The surface this nanobody covers lies toward the C-terminal end of its target, a bacterial HEAT repeat domain-containing protein, and consists of helices and their adjoining loops. The sequence shown may be one domain of the full protein.

Target sequence: MRRAVTEGLRIWTSRDYFKQHPEIAVQLLSKLNDDESEYVRKSVGNALKDISKKHEKLVINELEQWDLSKKTINQVYKYAMKYIQKKGGHAL

Starting nanobody: AVQLQASGGGFVQPGGSLRLSCAASGFTFSIGIMGWFRQAPGKEREFVSAIIGGGVRTYYADSVKGRFTISRDNSKNTVYLQMNSLRAEDTATYYCARLDNGEDSDSDNPFEVDVWGQGTQVTVSS

Predicted starting complex, target first:
């Protein structure tokens, strides 16, 4: 259902609220990690990436629970981890 | 520079066991998705197993499920592949790998490799 997509995008654009409640933002975004829309999946991944800049452990702990054998979820994981992995020396 | 050094290969009889090790350096190992691949003569490299950074999830090719176990020790920057009940068809060069973080990739292939290690030979023969 597209309501969760709209709420995920609003969470990102309403940053002051979810800067105070990052755990809520991560949980809402995680529910969209297998959305049928690639646009939604990229938005979710990039939002998690931005949250990870200040809340690295929170994002890692959530992402490690994901089933990465599913192609759609793996795509979101790759976007979400970009900042953490670049900082950790994964960039080529 | 990222370096991956695989070891532990050798000759073994069918039904035997081997444990492969892969020492890693040059990146934050604890967040890296690590994997094992193998290549038999005349064939393409194929996926064997993968393990997420914290070790919570592991993945296996159907041909090795129940016989091989991937594990990691993040304090030693090392990933392992325990191979039990070995068969002749397991004969191959085994490669340790770090899986792809794809900066600009839209690929949804869950087990693409971005860094290959050197291989170690496993030969299963009576």
């Amino acid at each position: 259902m597209r309501r969760a997509v709209t709420e995920g995008l609003r969470i990102w654009t309403s940053r002051d609220y979810f800067k105070q409640h990052p755990e809520i933002a991560v949980q809402l975004l995680s529910k969209l990690n297998d959305d049928e829309s690639e646009y939604v999946r990229k938005s979710v991944g990039n939002a998690l990436k931005d949250i990870s800049k200040k809340h690295e452990k929170l994002v890692i702990n959530e992402l490690e629970q994901w089933d990465l054998s599913k192609k759609t979820i793996n795509q979101v994981y790759k976007y979400a981890m970009k900042y953490i992995q670049k900082k950790g020396g994964h960039a080529l | 520079a990222v370096q991956l050094q695989a070891s532990g290969g050798g000759f073994v009889q069918p039904g035997g066991s081997l444990r492969l090790s892969c020492a890693a350096s040059g990146f934050t190992f604890s967040i890296g998705i690590m994997g094992w691949f193998r290549q038999a003569p005349g064939k393409e490299r194929e996926f064997v197993s993968a393990i997420i950074g914290g070790g919570v999830r592991t993945y296996y090719a159907d041909s090795v499920k129940g016989r091989f176990t991937i594990s990691r020790d993040n304090s030693k920057n090392t990933v392992y592949l325990q191979m039990n009940s070995l068969r002749a068809e397991d004969t191959a060069t085994y490669y340790c790998a770090r899986l792809d973080n794809g900066e600009d990739s839209d690929s949804d292939n869950p087990f693409e490799v971005d860094v290959w290690g050197q291989g170690t030979q496993v030969t299963v023969s009576s």

Everything said here about structure and binding comes from computational prediction, with nothing measured. Each round makes one or two replacements in the current lead, meaning the best design so far, and is judged against it. Replacements are always in the binder's three binding loops, CDR1 to CDR3, and target residues are labelled as such.

## Round 1: S107E/D108Y

In CDR3, a small serine becomes an acidic glutamate, and the neighbouring aspartate becomes an aromatic tyrosine. The starting design has no reliable placement on the target, so neither original residue has contacts to assign. The pair is predicted to impair binding. The variant's placement is also uncertain, leaving the decline unexplained.

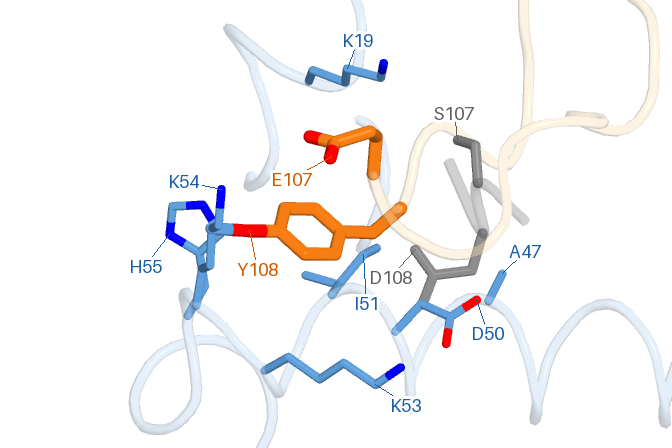
S107E/D108Y with the old binder laid onto the new pose, showing old side chains in gray, new ones in orange and target residues, including D50, K53 and K54, in blue. In every panel, a dashed line is a polar contact in that particular model; the text follows the consensus of the predictions, so the two can differ.

## Round 2: I52D

Hydrophobic I52 in CDR2, whose partners are undefined, becomes a charged aspartate. The modelled interaction gets weaker. No dependable pose emerges, so the cost of burying a charge is only a possible reason.

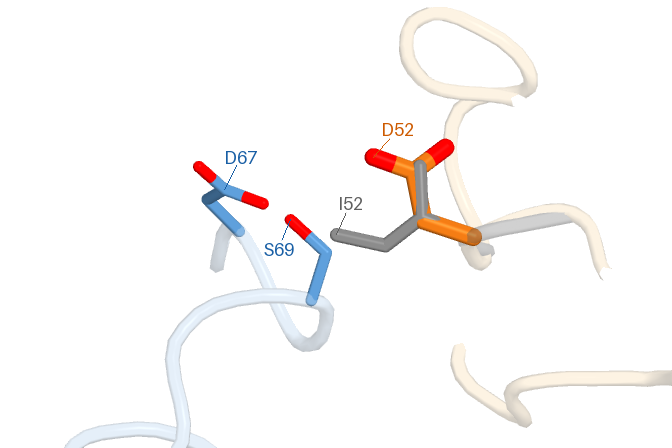
I52D near target D67 and S69, with the old binder superimposed on the new pose.

## Round 3: R57V/N109F

Positively charged R57 in CDR2 and polar N109 in CDR3, neither with known partners, both become hydrophobic. This variant is expected to be a weaker binder. It cannot be placed reliably either, and the loss cannot be divided between the replacements.

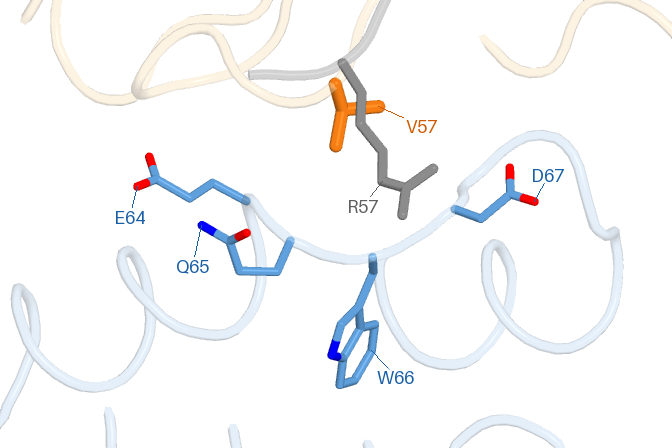
R57V beside target E64, Q65, W66 and D67.

## Round 4: F111Q

The aromatic ring of F111 in CDR3, also without assigned contacts, gives way to a polar amide. The design is predicted to bind worse. Losing hydrophobic surface might affect the interface or the loop's own shape, but the geometry is too uncertain to tell.

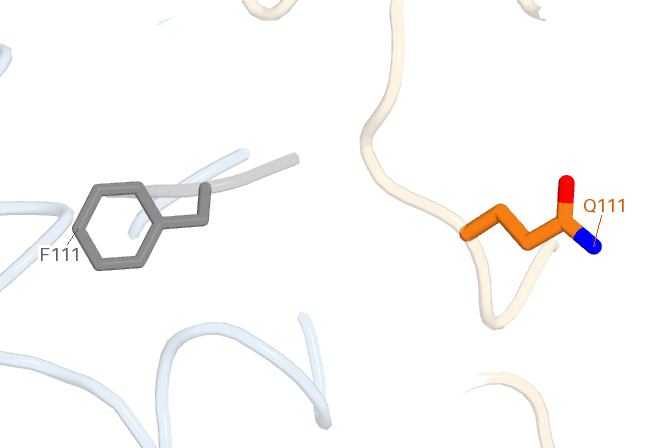
F111Q with the old binder laid onto the new pose and no target residue near enough to draw.

## Round 5: I31P/N101G

Proline restricts the backbone at I31 in CDR1, while glycine loosens it at N101 in CDR3. The old residues' contacts are unknown. Predicted binding stays about the same, and the starting design remains the current lead. A tie between two uncertainly placed designs says little about what a well-formed interface would tolerate.

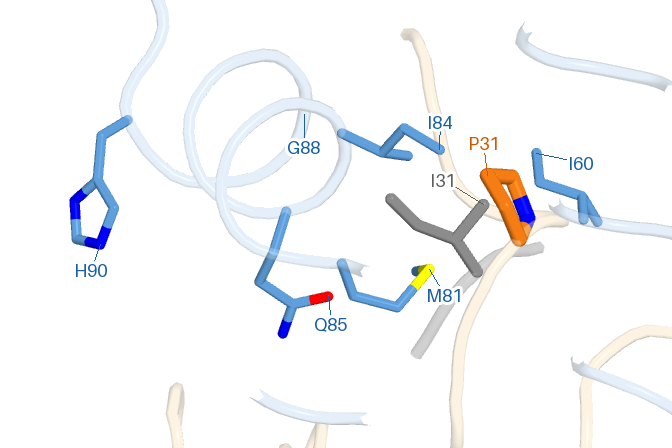
I31P with target residues including I60, I84, Q85 and G88.

## Round 6: G32F

G32 in CDR1, with no side chain and no defined partner, becomes phenylalanine. This replacement is predicted to improve binding greatly, and the variant becomes the current lead.

The binder now has a credible pose, with F32 lying against target Q85, G88 and G89. Glycines leave a helix's backbone exposed, offering a shallow surface that a flat ring can cover closely. That fit probably anchors CDR1 and helps the other loops settle.

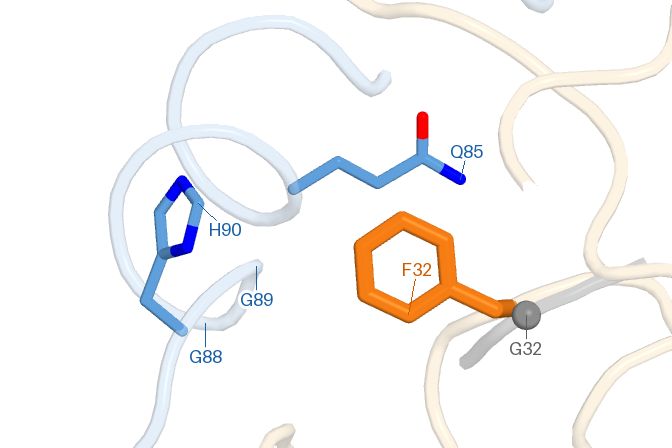
G32F beside target Q85, G88, G89 and H90.

## Round 7: I31T/N101M

I31 in CDR1 becomes threonine, and N101 in CDR3 becomes methionine. In the current lead, I31 rests against target I84 and G88 and makes a backbone hydrogen bond to target Q85, while N101 only grazes target K78 and Q85. The combination is expected to reduce affinity.

T31 keeps the backbone bond and the contact with target I84, but loses target G88. M101 meets target Y77 and Q85, and binder I52 also reaches that tyrosine. The smaller, more polar residue at 31 may cost more than these additions return, though neither replacement is isolated.

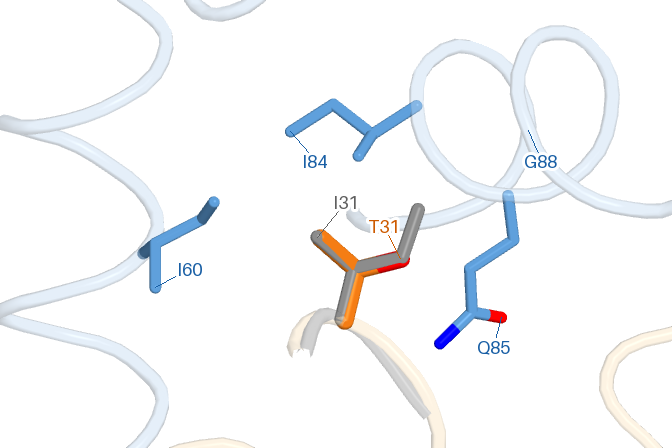
I31T among target I60, I84, Q85 and G88.

## Round 8: G53R/R57T

CDR2 gains an arginine at 53 and trades the one at 57 for threonine. G53 only brushes target E64, whereas R57 lies along target Q65, W66 and D67 and hydrogen-bonds to the backbone of the first two. The modelled interaction gets much weaker.

The binder no longer has a trustworthy placement. Threonine is probably too short to reproduce the arginine's bonds, and a bulky residue at 53 may crowd the target helix. Either or both could be responsible.

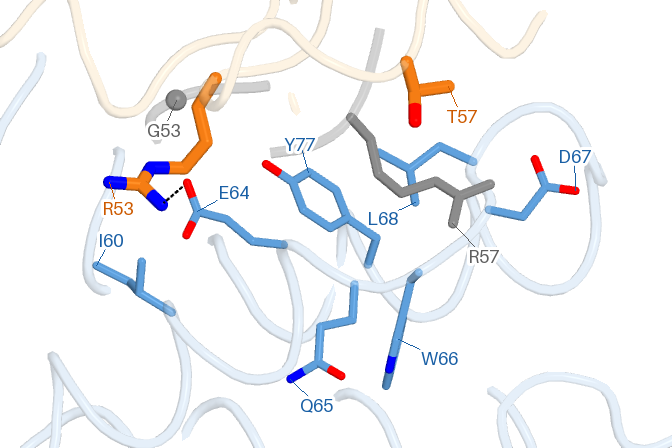
G53R/R57T with target residues including E64, Q65, W66 and D67.

## Round 9: F29Y/G102D

F29 in CDR1, which has no consistent target partner, gains a hydroxyl. G102 in CDR3, at the fringe of target K78, K82 and Q85, becomes aspartate. Expected affinity is essentially unchanged, and neither replacement is kept.

Y29 still makes no lasting contact, and D102 just skims target N74. Binder D100 gains a salt bridge to target K78, binder N101 a hydrogen bond to target N74, and binder I52 a contact with target Y77. However, binder I33 leaves that tyrosine, and binder D108 loses its packing and salt bridge with target K71. The gains and losses plausibly cancel.

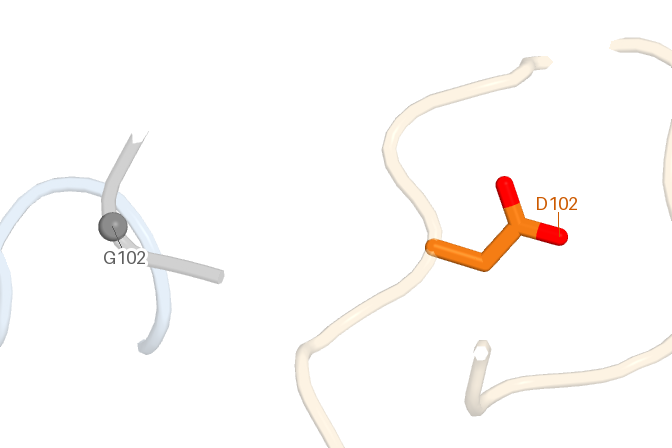
G102D with the old binder overlaid on the new pose and no target residue close enough to show.

## Round 10: I31N

I31, which sits against target I84 and G88, becomes asparagine, similar in size but polar. The result is expected to be a far weaker binder.

N31 retains the contact with target I84 and the backbone bond to target Q85 but, like threonine, loses target G88. That modest change hardly explains so large a drop. A likely further cost is that the amide sheds water to sit beside a hydrophobic side chain that cannot hydrogen-bond with it.

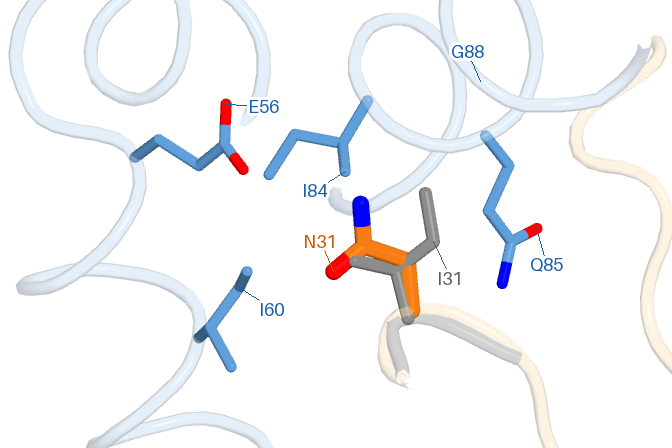
I31N with target E56, I60, I84, Q85 and G88.

## Round 11: T28V/I52N

T28 in CDR1 becomes the similarly shaped but nonpolar valine, and I52 in CDR2 becomes asparagine. T28 touches target G88 and shares a backbone-to-backbone hydrogen bond with it, while I52 leans on target E64. The pair is expected to enhance affinity, and both replacements join F32 in the current lead.

V28 preserves the threonine's contacts, which evidently need no hydroxyl, and N52 hydrogen-bonds to the backbone of target E64. Elsewhere, binder I33 reaches target L68, binder D106 bonds to target Y79, and binder P110 shifts its packing from target N74 to S69. Binder R57 loses its bond to target W66, and binder D108 its salt bridge to target K71. The new bond from N52 may help, but this round alone cannot assign credit.

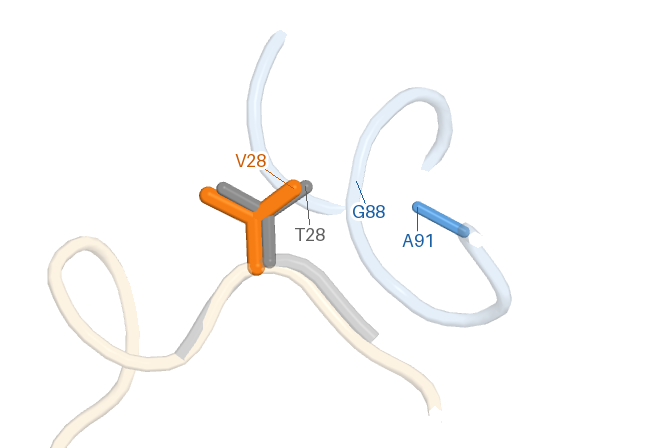
T28V beside target G88 and A91.

## Round 12: N52I

N52, bonded to the backbone of target E64, returns to isoleucine while V28 stays. The variant is predicted to bind worse.

I52 nestles against target E64, L68 and Y77, and binder R57 regains its bond to target W66. Besides the asparagine's bond, CDR3 loses D100's packing against target K78, D106's salt bridge to target K42 and N109's backbone bond to target N74. Asparagine is thus favored in this background, perhaps partly through how it seats the rest of the binder.

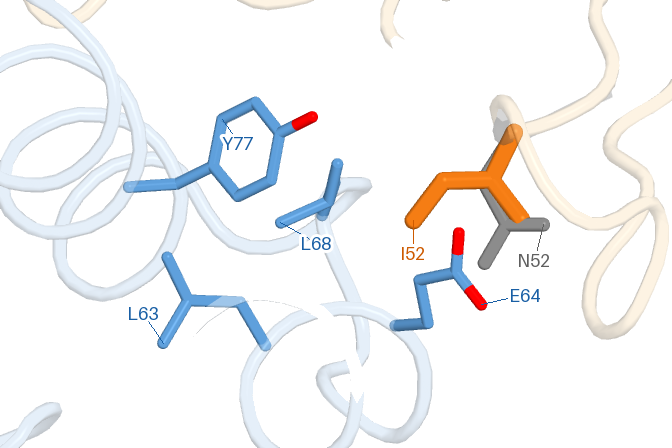
N52I among target L63, E64, L68 and Y77.

## Round 13: Y59F

Y59 in CDR2 lies against target L68 and S69 and hydrogen-bonds to the backbone of target W66 and L68. Phenylalanine removes only its hydroxyl. This is predicted to impair binding severely.

No reliable pose remains. Loops often expose backbone groups that a helix would pair internally, and the hydroxyl probably fastens CDR2 to these in a way the ring alone cannot.

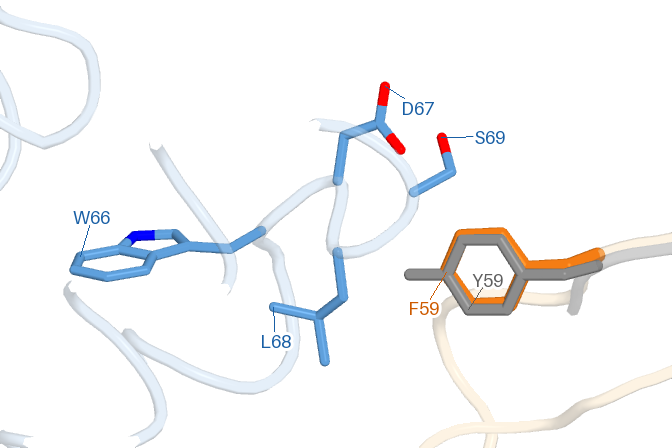
Y59F beside target W66, D67, L68 and S69.

## Round 14: F32G/N101P

F32, which covers target Q85, G88 and G89, reverts to glycine. N101, in marginal contact with target Q85, becomes proline. Together they are expected to reduce affinity sharply.

G32 has no stable partner, and its CDR1 neighbours suffer too: F27 leaves target G89, and I31 loses its backbone bond to target Q85. In CDR3, P101 meets target Y77 and F111 meets target L68, while S105 leaves target Y79. Round 6 makes the missing ring a likely cause, although proline may contribute.

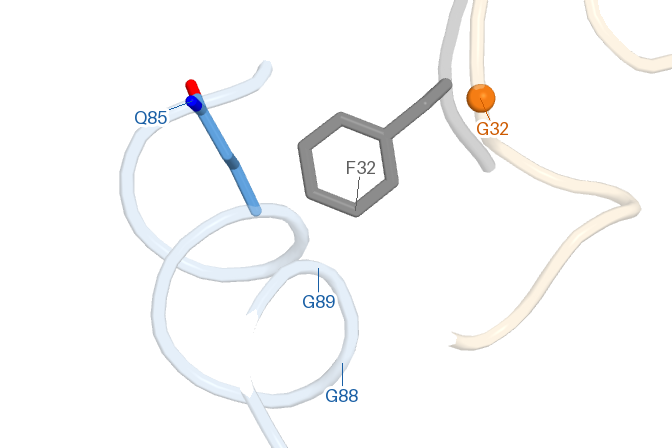
F32G with target Q85, G88 and G89.

## Round 15: N52I/G102A

N52, the partner of target E64's backbone, again becomes isoleucine. G102, which only brushes target K78, K82 and Q85, becomes alanine. The modelled interaction gets stronger, and the current lead now carries V28, F32, I52 and A102.

I52 contacts target E64 and Y77, while A102 scarcely reaches target N74. Binder N101 now packs against and hydrogen-bonds to that asparagine, and binder R57 recovers its bond to target W66. Binder Y59 loses its own bond to that tryptophan, and binder I33 and D100 lose packing against target L68 and K78, respectively.

Only A102 separates this design from the round 12 variant, so alanine earns the credit. It may act indirectly, restricting a flexible CDR3 backbone. The N101 bond is unlikely to be the whole reason, since it also appears with F29Y/G102D without a predicted gain.

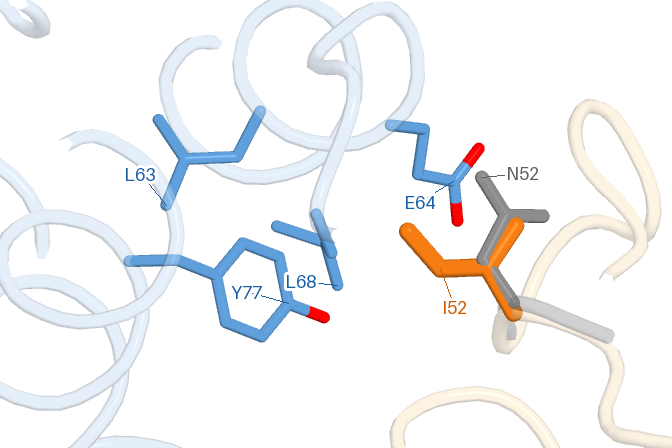
N52I with target L63, E64, L68 and Y77 around it.

## Round 16: N101P

Proline replaces N101, which now sits against target N74, Y77 and K78, with a hydrogen bond to the first and a backbone bond to the last. A weaker binder is expected.

P101 still touches target Y77 and K78 but makes neither bond. That lysine also loses its salt bridge with binder D100 and its contact with binder E103. Proline has no side-chain amide or backbone NH, and its ring probably bends the loop out of this polar network.

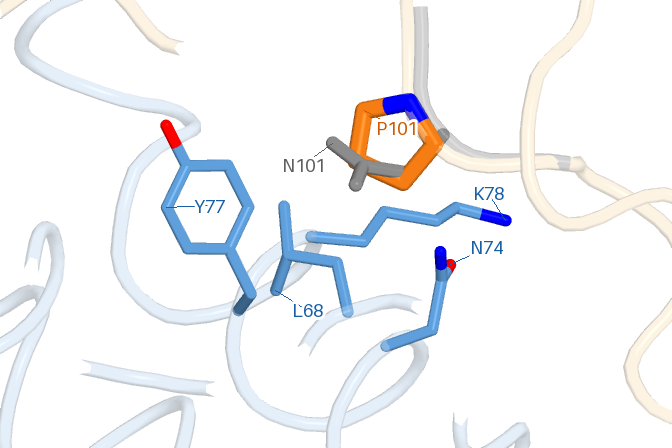
N101P among target L68, N74, Y77 and K78.

## Round 17: S105T

S105 in CDR3, which makes a backbone hydrogen bond to target K71, gains a methyl group. The modelled interaction is about as strong as before, so serine stays. T105 makes the same bond, which presumably depends little on this small side-chain difference.

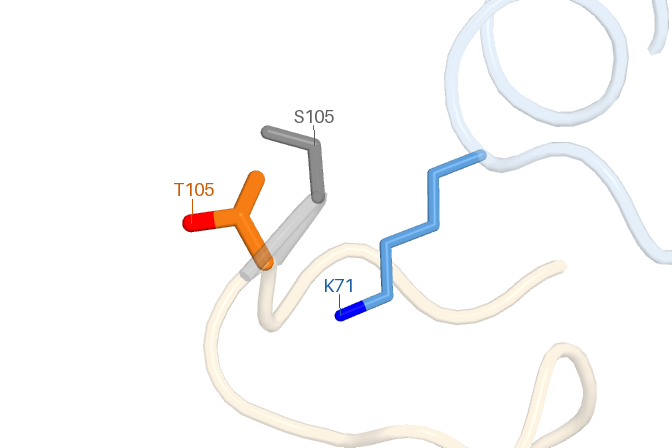
S105T beside target K71.

## Round 18: I52R/N101P

Arginine replaces I52, which rests on target E64 and Y77, and proline replaces N101, the partner of target N74, Y77 and K78. The design is predicted to bind far worse.

R52 bonds to the backbone of target L63 and W66 and lies against target E64 and L68. P101 repeats the contacts and losses of round 16. The larger drop here suggests that arginine adds its own penalty despite its new bonds, perhaps from confining a long, charged side chain in a partly hydrophobic site.

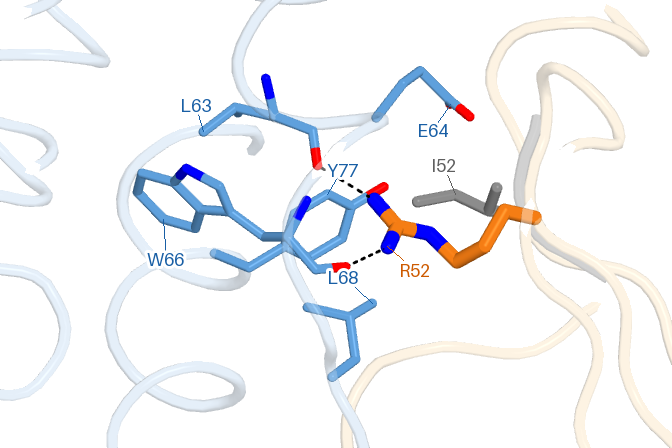
I52R among target L63, E64, W66, L68 and Y77.

## The resulting design and what the target favors

The best design overall comes from round 15. It differs from the start by T28V/G32F/G102A, has a confidently modelled interface and is predicted to bind far better.

Final nanobody: AVQLQASGGGFVQPGGSLRLSCAASGFVFSIFIMGWFRQAPGKEREFVSAIIGGGVRTYYADSVKGRFTISRDNSKNTVYLQMNSLRAEDTATYYCARLDNAEDSDSDNPFEVDVWGQGTQVTVSS

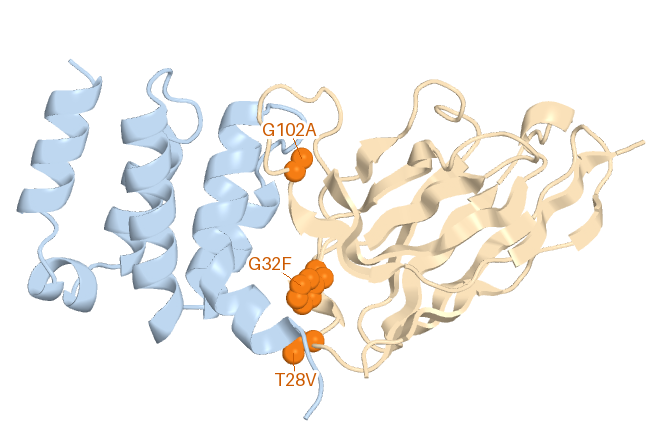
The whole final complex, with the target pale blue, the binder pale orange and side chains that differ from the start as orange spheres.

In CDR1, the predictions favor hydrophobic cover for the target helix running through I84 to G89, with an aromatic ring at binder position 32 and a nonpolar residue such as isoleucine at 31. Position 28 bonds through its backbone with either threonine or valine.

In CDR2, they favor side chains that hydrogen-bond to the target backbone from Q65 to L68: tyrosine at 59 and, on less direct evidence, arginine at 57 with glycine kept at 53. Position 52 suits a medium-sized, uncharged residue. Asparagine is preferred alongside binder G102, while only isoleucine is tested alongside A102.

In CDR3, they favor alanine at 102 and a polar network in which binder N101 bonds to target N74 and binder D100 pairs with target K78. Binder F111 adds hydrophobic contact with target L68.

The predictions argue against glycine at binder position 32, polar side chains at 31, either charge at 52, removing the hydroxyl at 59 and proline at 101, even where such a change brings new contacts.